Student: The target is a lipoyl-binding domain-containing protein from Bilateria.

Target sequence: MFVWFFFSLKYQVHILTKLAAELNKFMLEKVAEDTSSILRSPMPGVLVAISVKPGDMVAEGQEICVIEAMKMQNSMTAGKTGKVKSVHCKAGDTVGEGDLLVELE

Starting binder: SERMMKKLMKKVLRLMMKIIRQAGDQANNVDLDSVELFLKEGEDLIKEIDSKEKVDKEILKKYAKFSRKFDFILQILEKALAMNQ

Here is the predicted structure of the unmutated complex.
Amino acid sequence: MFVWFFFSLKYQVHILTKLAAELNKFMLEKVAEDTSSILRSPMPGVLVAISVKPGDMVAEGQEICVIEAMKMQNSMTAGKTGKVKSVHCKAGDTVGEGDLLVELE
Amino acid sequence: SERMMKKLMKKVLRLMMKIIRQAGDQANNVDLDSVELFLKEGEDLIKEIDSKEKVDKEILKKYAKFSRKFDFILQILEKALAMNQ
Repeated sequence: MFVWFFFSLKYQVHILTKLAAELNKFMLEKVAEDTSSILRSPMPGVLVAISVKPGDMVAEGQEICVIEAMKMQNSMTAGKTGKVKSVHCKAGDTVGEGDLLVELE
Repeated sequence: SERMMKKLMKKVLRLMMKIIRQAGDQANNVDLDSVELFLKEGEDLIKEIDSKEKVDKEILKKYAKFSRKFDFILQILEKALAMNQ
């Protein structure tokens, strides 16, 4: 029962990825926007941990911070390899949707 | 074409919403209020797309934010589902 549920979920995510890629082709014709240098909170939460300081080098996919949202802790990762330009939050902060957390160079 | 972009964007949004609904229904010990808000946001964006002749910059920005929120919520729900194992 749960095995079939997980398989179905992963398959749907795979299909979604293909559809989103097709959609992205149309979007590139209208707007090109690079947000990989900016880390914002995607929803309200509490910053549990911050793993970087200004001047640190980070790799794409490296953990930048941990936010508690929906009663779960979840990692937020770097959108690109680069140097941390600025950090706008600290552990314990309440953050809102769209709040700037970290900027990369 | 604009007609194809609108159709494809709505299809993507509906699938995102379906995935989150299904994962949310099976997850324990998570805040499901955030799931309901996400689903409402998706419905509202689909209505906005339907109300306009073209997908404008405002819709594109809302889609990008919605997509990032989808990724974050799905990660949380997948983690919660794994803990149910």

Tutor: All structures and effects here are computed, not measured, with each outcome resting on a prediction model's score for the interface.

Student: What does the first step, K69E in the binder's helix 3, do?

Tutor: K69 forms a salt bridge with target E97. Reversing its charge leaves predicted affinity about the same. E69 now faces a like charge, so that bridge probably contributes little. The starting design remains the current lead.

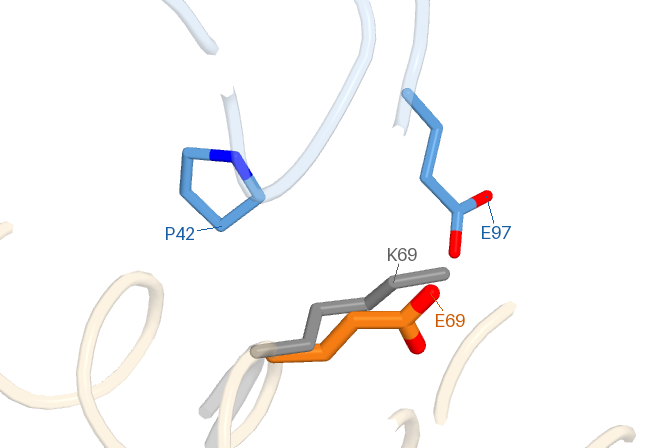
K69E beside target P42 and E97, with the old side chain gray, the new one orange and target residues blue. Dashes in these pictures mark polar contacts in a single prediction; some don't hold up in repeat predictions, and the text doesn't count them.

Student: And V12I, in helix 1?

Tutor: V12 rests against target L19 and L23. The replacement ranks about level. Isoleucine also reaches target L16, but binder I19 loses that contact, perhaps offsetting the gain.

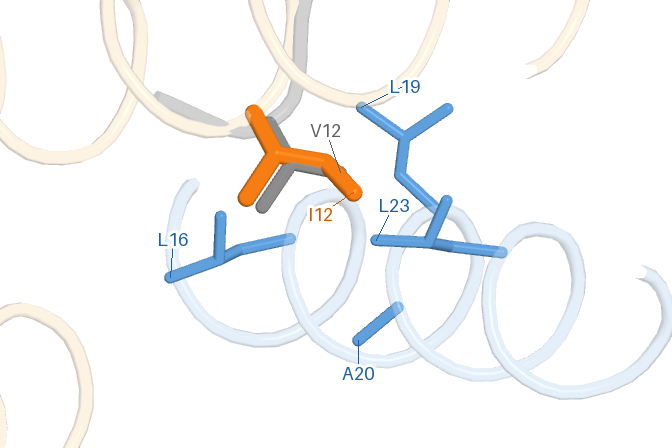
V12I with target L16, L19, A20 and L23.

Student: What about Q22N, further along that helix?

Tutor: Q22 hydrogen-bonds to target Q12. The score hardly moves. The shorter asparagine only grazes target F5 and Q12, suggesting the bond is dispensable.

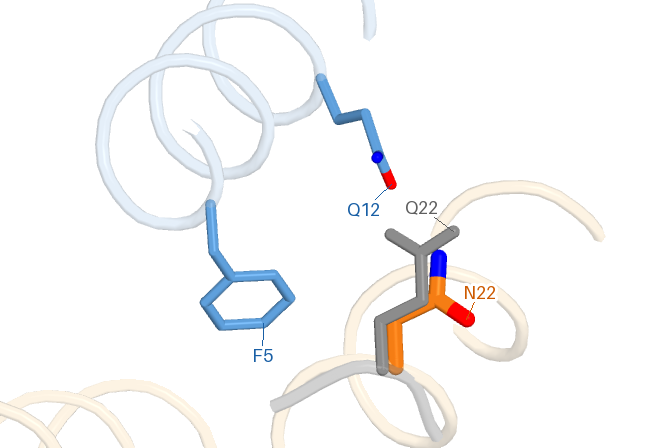
Q22N with target F5 and Q12.

Student: How does V35L in helix 2 fare?

Tutor: V35 just brushes target M70. Predicted affinity holds steady. Leucine meets M70 more fully, but binder D31 loses its backbone hydrogen bond there, possibly an even trade.

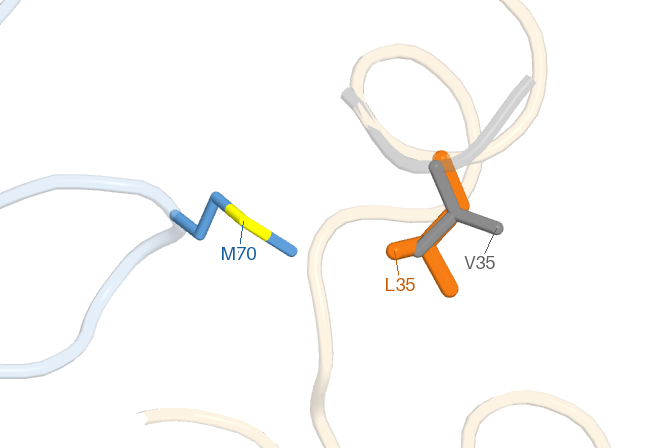
V35L with target M70.

Student: And Y63Q, in helix 3?

Tutor: Y63 lies against target L23 and M27. The ranking is essentially unchanged. Glutamine keeps only a faint touch on L23, so the ring seems unnecessary in this design.

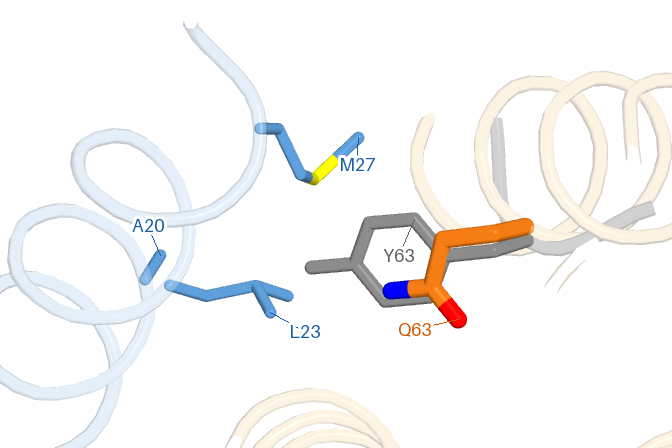
Y63Q with target A20, L23 and M27.

Student: What about L60Q, one turn away?

Tutor: L60 contacts target M27 and K30. This replacement is superior by the score and becomes the current lead. Glutamine touches target M27 and L28 and hydrogen-bonds to the L28 backbone. Satisfying a loop's backbone, which leucine's side chain cannot do, plausibly outweighs the contacts lost with target K30.

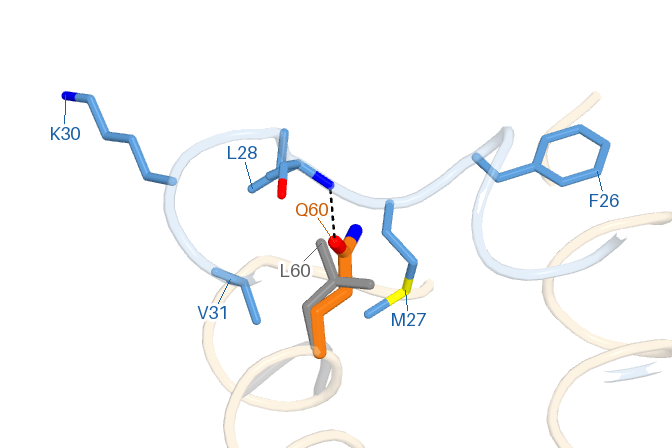
L60Q with target F26, M27, L28, K30 and V31.

Student: What if M16I and Q22M in helix 1 accompany L74Q in helix 3?

Tutor: M16 touches target L16, Q22 meets target F5 and bonds to Q12, and L74 grazes target V13. Predicted affinity decreases sharply. I16 retains target L16, M22 contacts target S8, L9 and Q12 without the bond, and Q74 reaches target L16 and bonds to T17. Other helix 1 contacts disappear. A polar group beside this greasy helix may be costly, but no replacement is isolated.

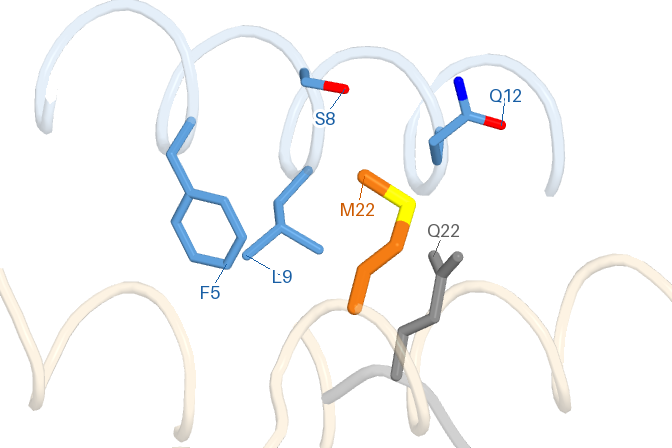
Q22M with target F5, S8, L9 and Q12.

Student: And M4R and A23H in helix 1, with K57R in helix 3?

Tutor: The old residues touch target F26, L9 and L28, respectively. The design ranks alongside the current lead. Each new side chain keeps the same partner, which may explain the tie.

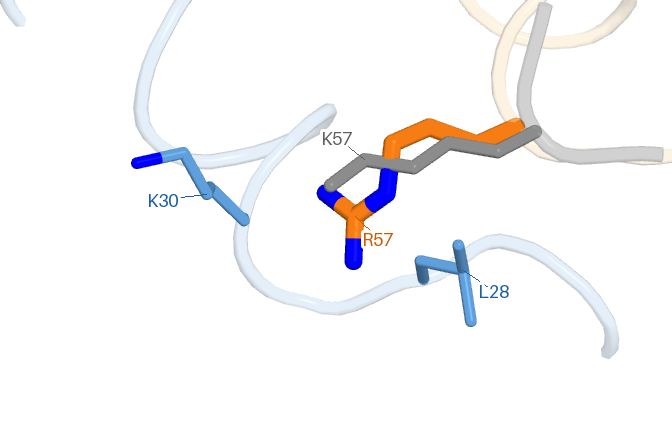
K57R with target L28 and K30.

Student: What does I76W do in helix 3?

Tutor: I76 nestles among target M70, M72 and N74. Tryptophan ranks lower. It adds target M43 and A69 and a hydrogen bond to N74, yet binder V30 and F72 lose contacts. The bulky ring may crowd its neighbours.

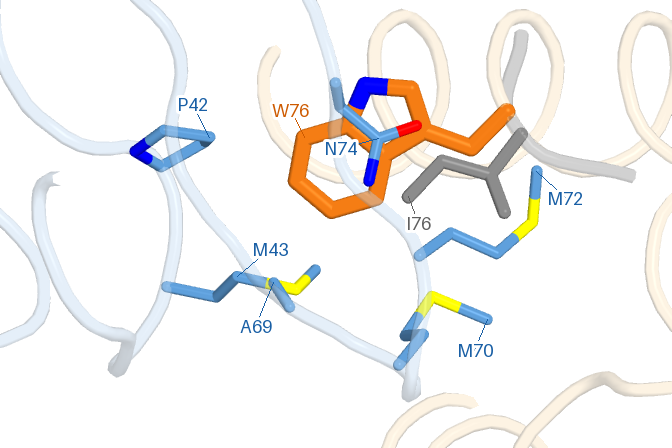
I76W with target M43, A69, M70, M72 and N74.

Student: And A23Y, in helix 1?

Tutor: A23 touches target L9. By the score, little changes. Tyrosine keeps that partner, as histidine does, so this position appears to tolerate bulk without profiting from it.

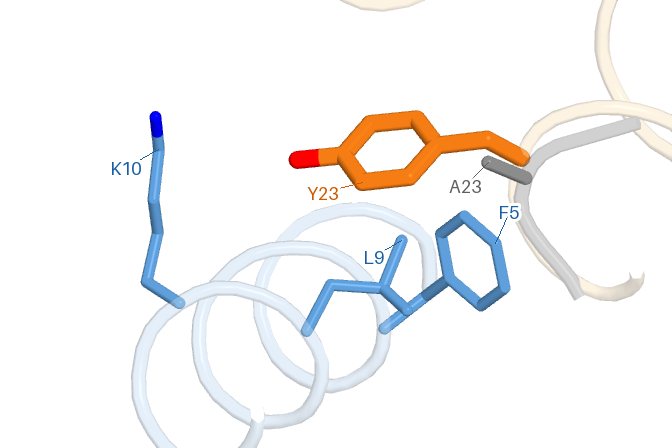
A23Y with target F5, L9 and K10.

Student: What about K57E, in helix 3?

Tutor: K57 leans on target L28. Predicted affinity increases, and K57E joins L60Q in the current lead. Glutamate keeps L28 and forms a salt bridge with target K30, while binder Q60 and K61 reach target V31. Complementary charge is the likely reason, consistent with no gain from the step containing arginine here.

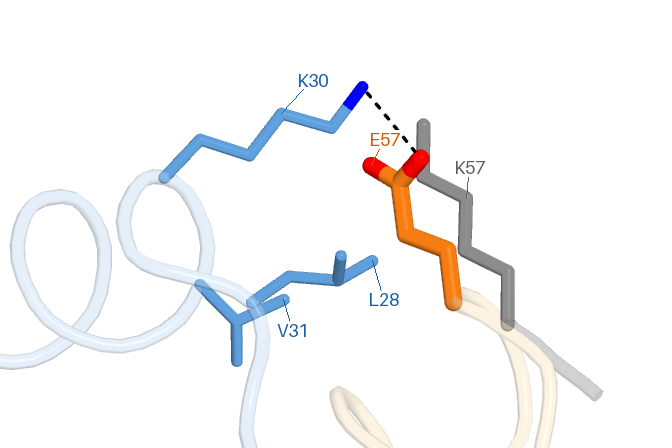
K57E with target L28, K30 and V31.

Student: And N28D, in the loop after helix 1?

Tutor: N28 has no lasting contact with the target. The rank stays about the same. Aspartate finds no partner either, which probably explains it.

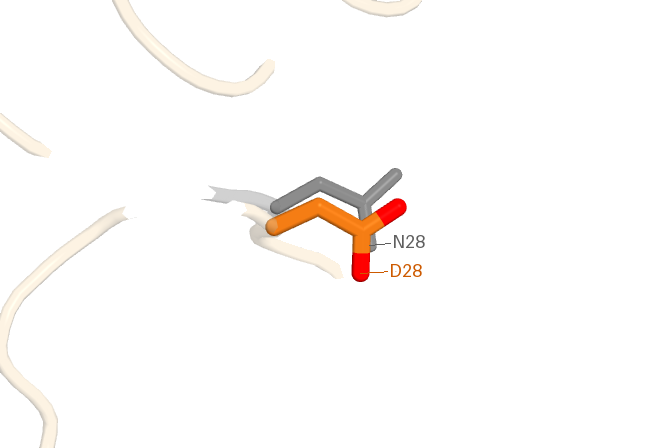
N28D, with no target residue near enough to draw.

Student: How does I73M in helix 3 fare?

Tutor: I73 sits against target M70. Predicted affinity is much the same, so the current lead keeps isoleucine. Methionine also reaches target M43, but binder K65 loses a salt bridge to target E97; the changes may cancel.

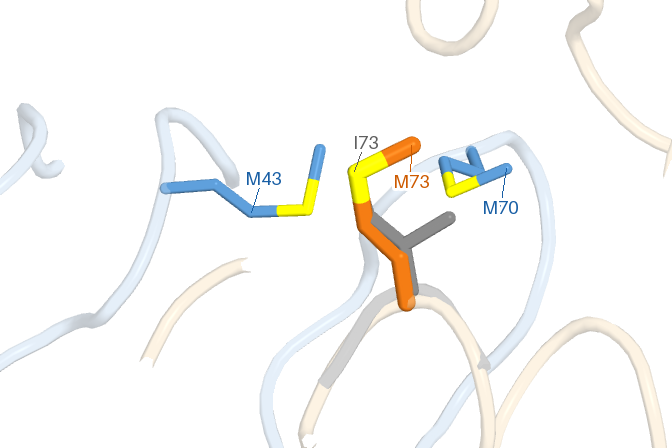
I73M with target M43 and M70.

Student: And Y63L, in the same helix?

Tutor: Y63 still covers target L23 and M27. Leucine is inferior by the score. It scarcely reaches either, and binder M5 loses both. Glutamine also gives up contact here without penalty, though in an earlier design, so lost packing alone does not explain this.

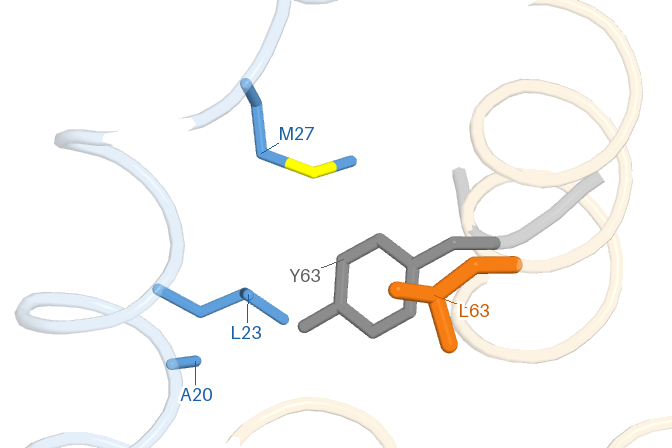
Y63L with target A20, L23 and M27.

Student: What about I19T in helix 1, with I76F and K79N in helix 3?

Tutor: I19 contacts target Q12, V13 and L16, and I76 target M70, M72 and N74. K79 touches target M72 and hydrogen-bonds to N74 and the Q73 backbone. The combination ranks lower. T19 has only a hydrogen bond to target Q12, F76 keeps only target M72, and N79 skims target N74. Any of these thinned contacts could be responsible.

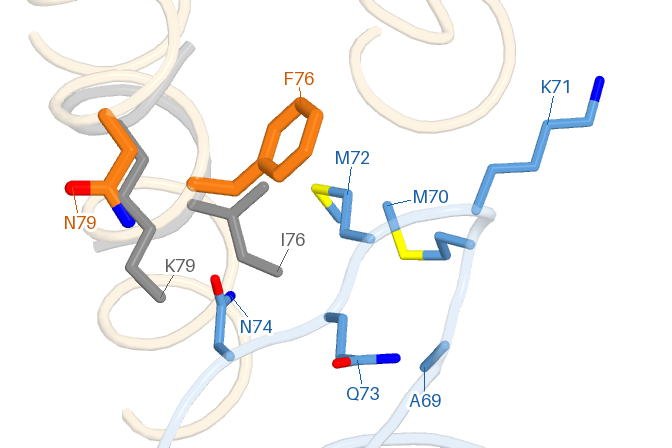
I76F and K79N with target M70, M72, Q73 and N74.

Student: And D31P in the loop, with K69Y and F72Y in helix 3?

Tutor: D31 touches target M70, K69 meets target P42 and pairs with E97, and F72 lies among target P42, M43, A69 and N74. The result is far inferior by the score. P31 nearly leaves target M70, Y69 shifts to target M43, and Y72 swaps target A69 for M70 and bonds to N74. Binder E57 also loses its bridge to target K30. Proline's rigidity or the new hydroxyls may disturb the fit, but their effects cannot be separated.

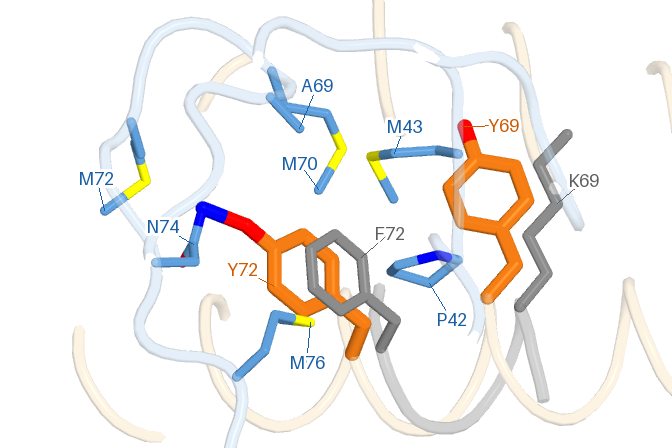
F72Y and K69Y with target P42, M43, A69, M70 and N74.

Student: What does M83Q do, near the end of helix 3?

Tutor: M83 only brushes target M72. Predicted affinity stays level. Glutamine is equally peripheral, so the chemistry here probably matters little.

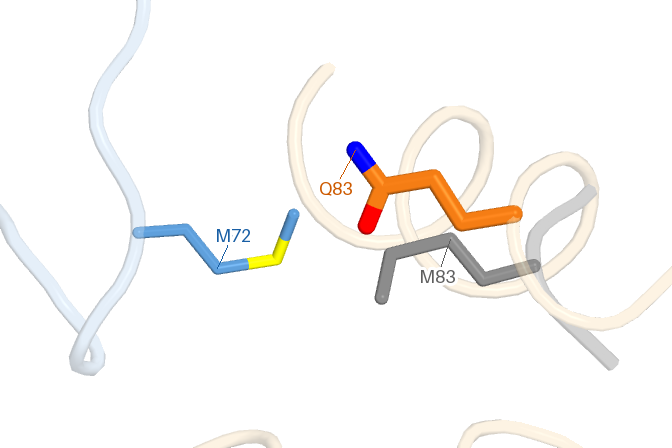
M83Q with target M72.

Student: And M9F in helix 1, with E57P and F72L in helix 3?

Tutor: M9 touches target L23, E57 meets target L28 and pairs with K30, and F72 contacts target P42, M43, A69 and N74. Predicted affinity decreases. F9 adds target M27, but P57 forfeits the salt bridge and L72 loses target A69. Either loss is a plausible cause, though neither is isolated.

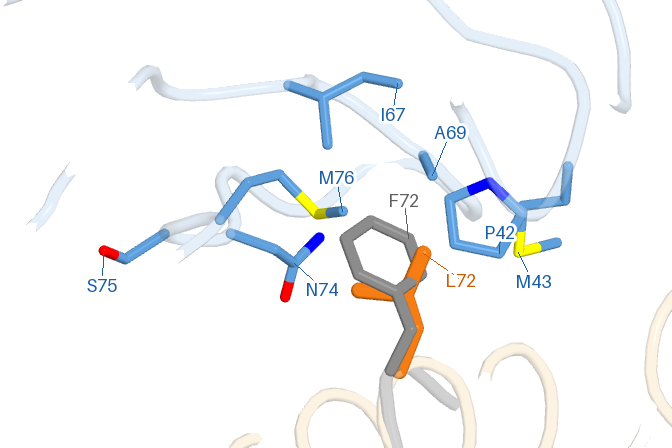
F72L with target P42, M43, A69 and N74.

Student: What about S34D in helix 2, with A64Y and I73M in helix 3?

Tutor: S34 and I73 touch target M70, while A64 hardly reaches target V31 and T35. This design ranks higher and becomes the current lead. Y64 spreads across target M27, V31 and A32, and both D34 and M73 contact target M43 and M70. The ring may cover hydrophobic surface that alanine leaves open. Since I73M alone changes little, the gain presumably needs A64Y, S34D or some combination.

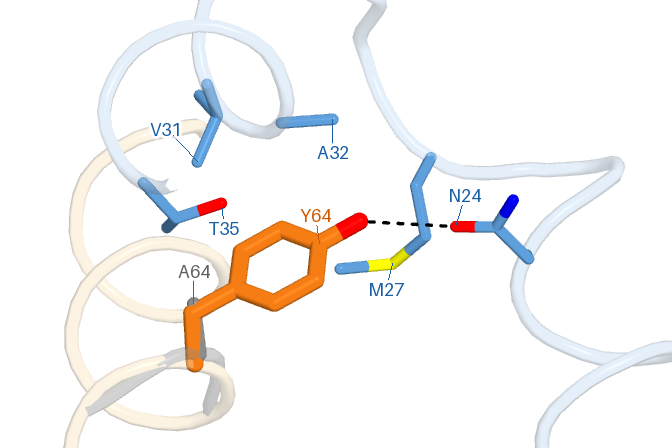
A64Y with target M27, V31, A32 and T35.

Student: Which design is best overall?

Tutor: That one, carrying S34D, K57E, L60Q, A64Y and I73M. It ranks far higher than the start, and its interface is predicted with confidence.

Final binder: SERMMKKLMKKVLRLMMKIIRQAGDQANNVDLDDVELFLKEGEDLIKEIDSKEKVDEEIQKKYYKFSRKFDFMLQILEKALAMNQ

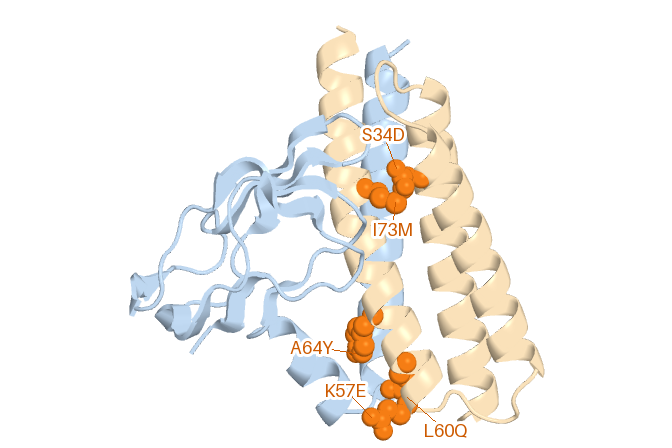
The final complex, with the target pale blue, the binder pale orange and side chains that differ from the start as orange spheres.

Student: So what does this target want from a binder?

Tutor: The predictions favor hydrophobic coverage of two surfaces. Binder M5, L8, M9, V12, L15, I19 and Y63 line the target's helical stretch from L9 to M27. Binder F72, M73 and I76 cover the patch around target M43, M70 and N74, with K79 supplying hydrogen bonds alongside.

The clearest predicted gains lie around target L28 to K30: a hydrogen-bonding glutamine at binder position 60 and an acidic residue at 57. An aromatic at 64 and aspartate at 34 are favored as part of a combination. Binder positions 23, 28 and 83 appear tolerant.

The predictions argue against tryptophan at 76 and leucine at 63. Less certainly, because these come in groups, they also disfavor shortening I19 or K79, replacing F72, making L74 polar, and placing proline at 31 or 57.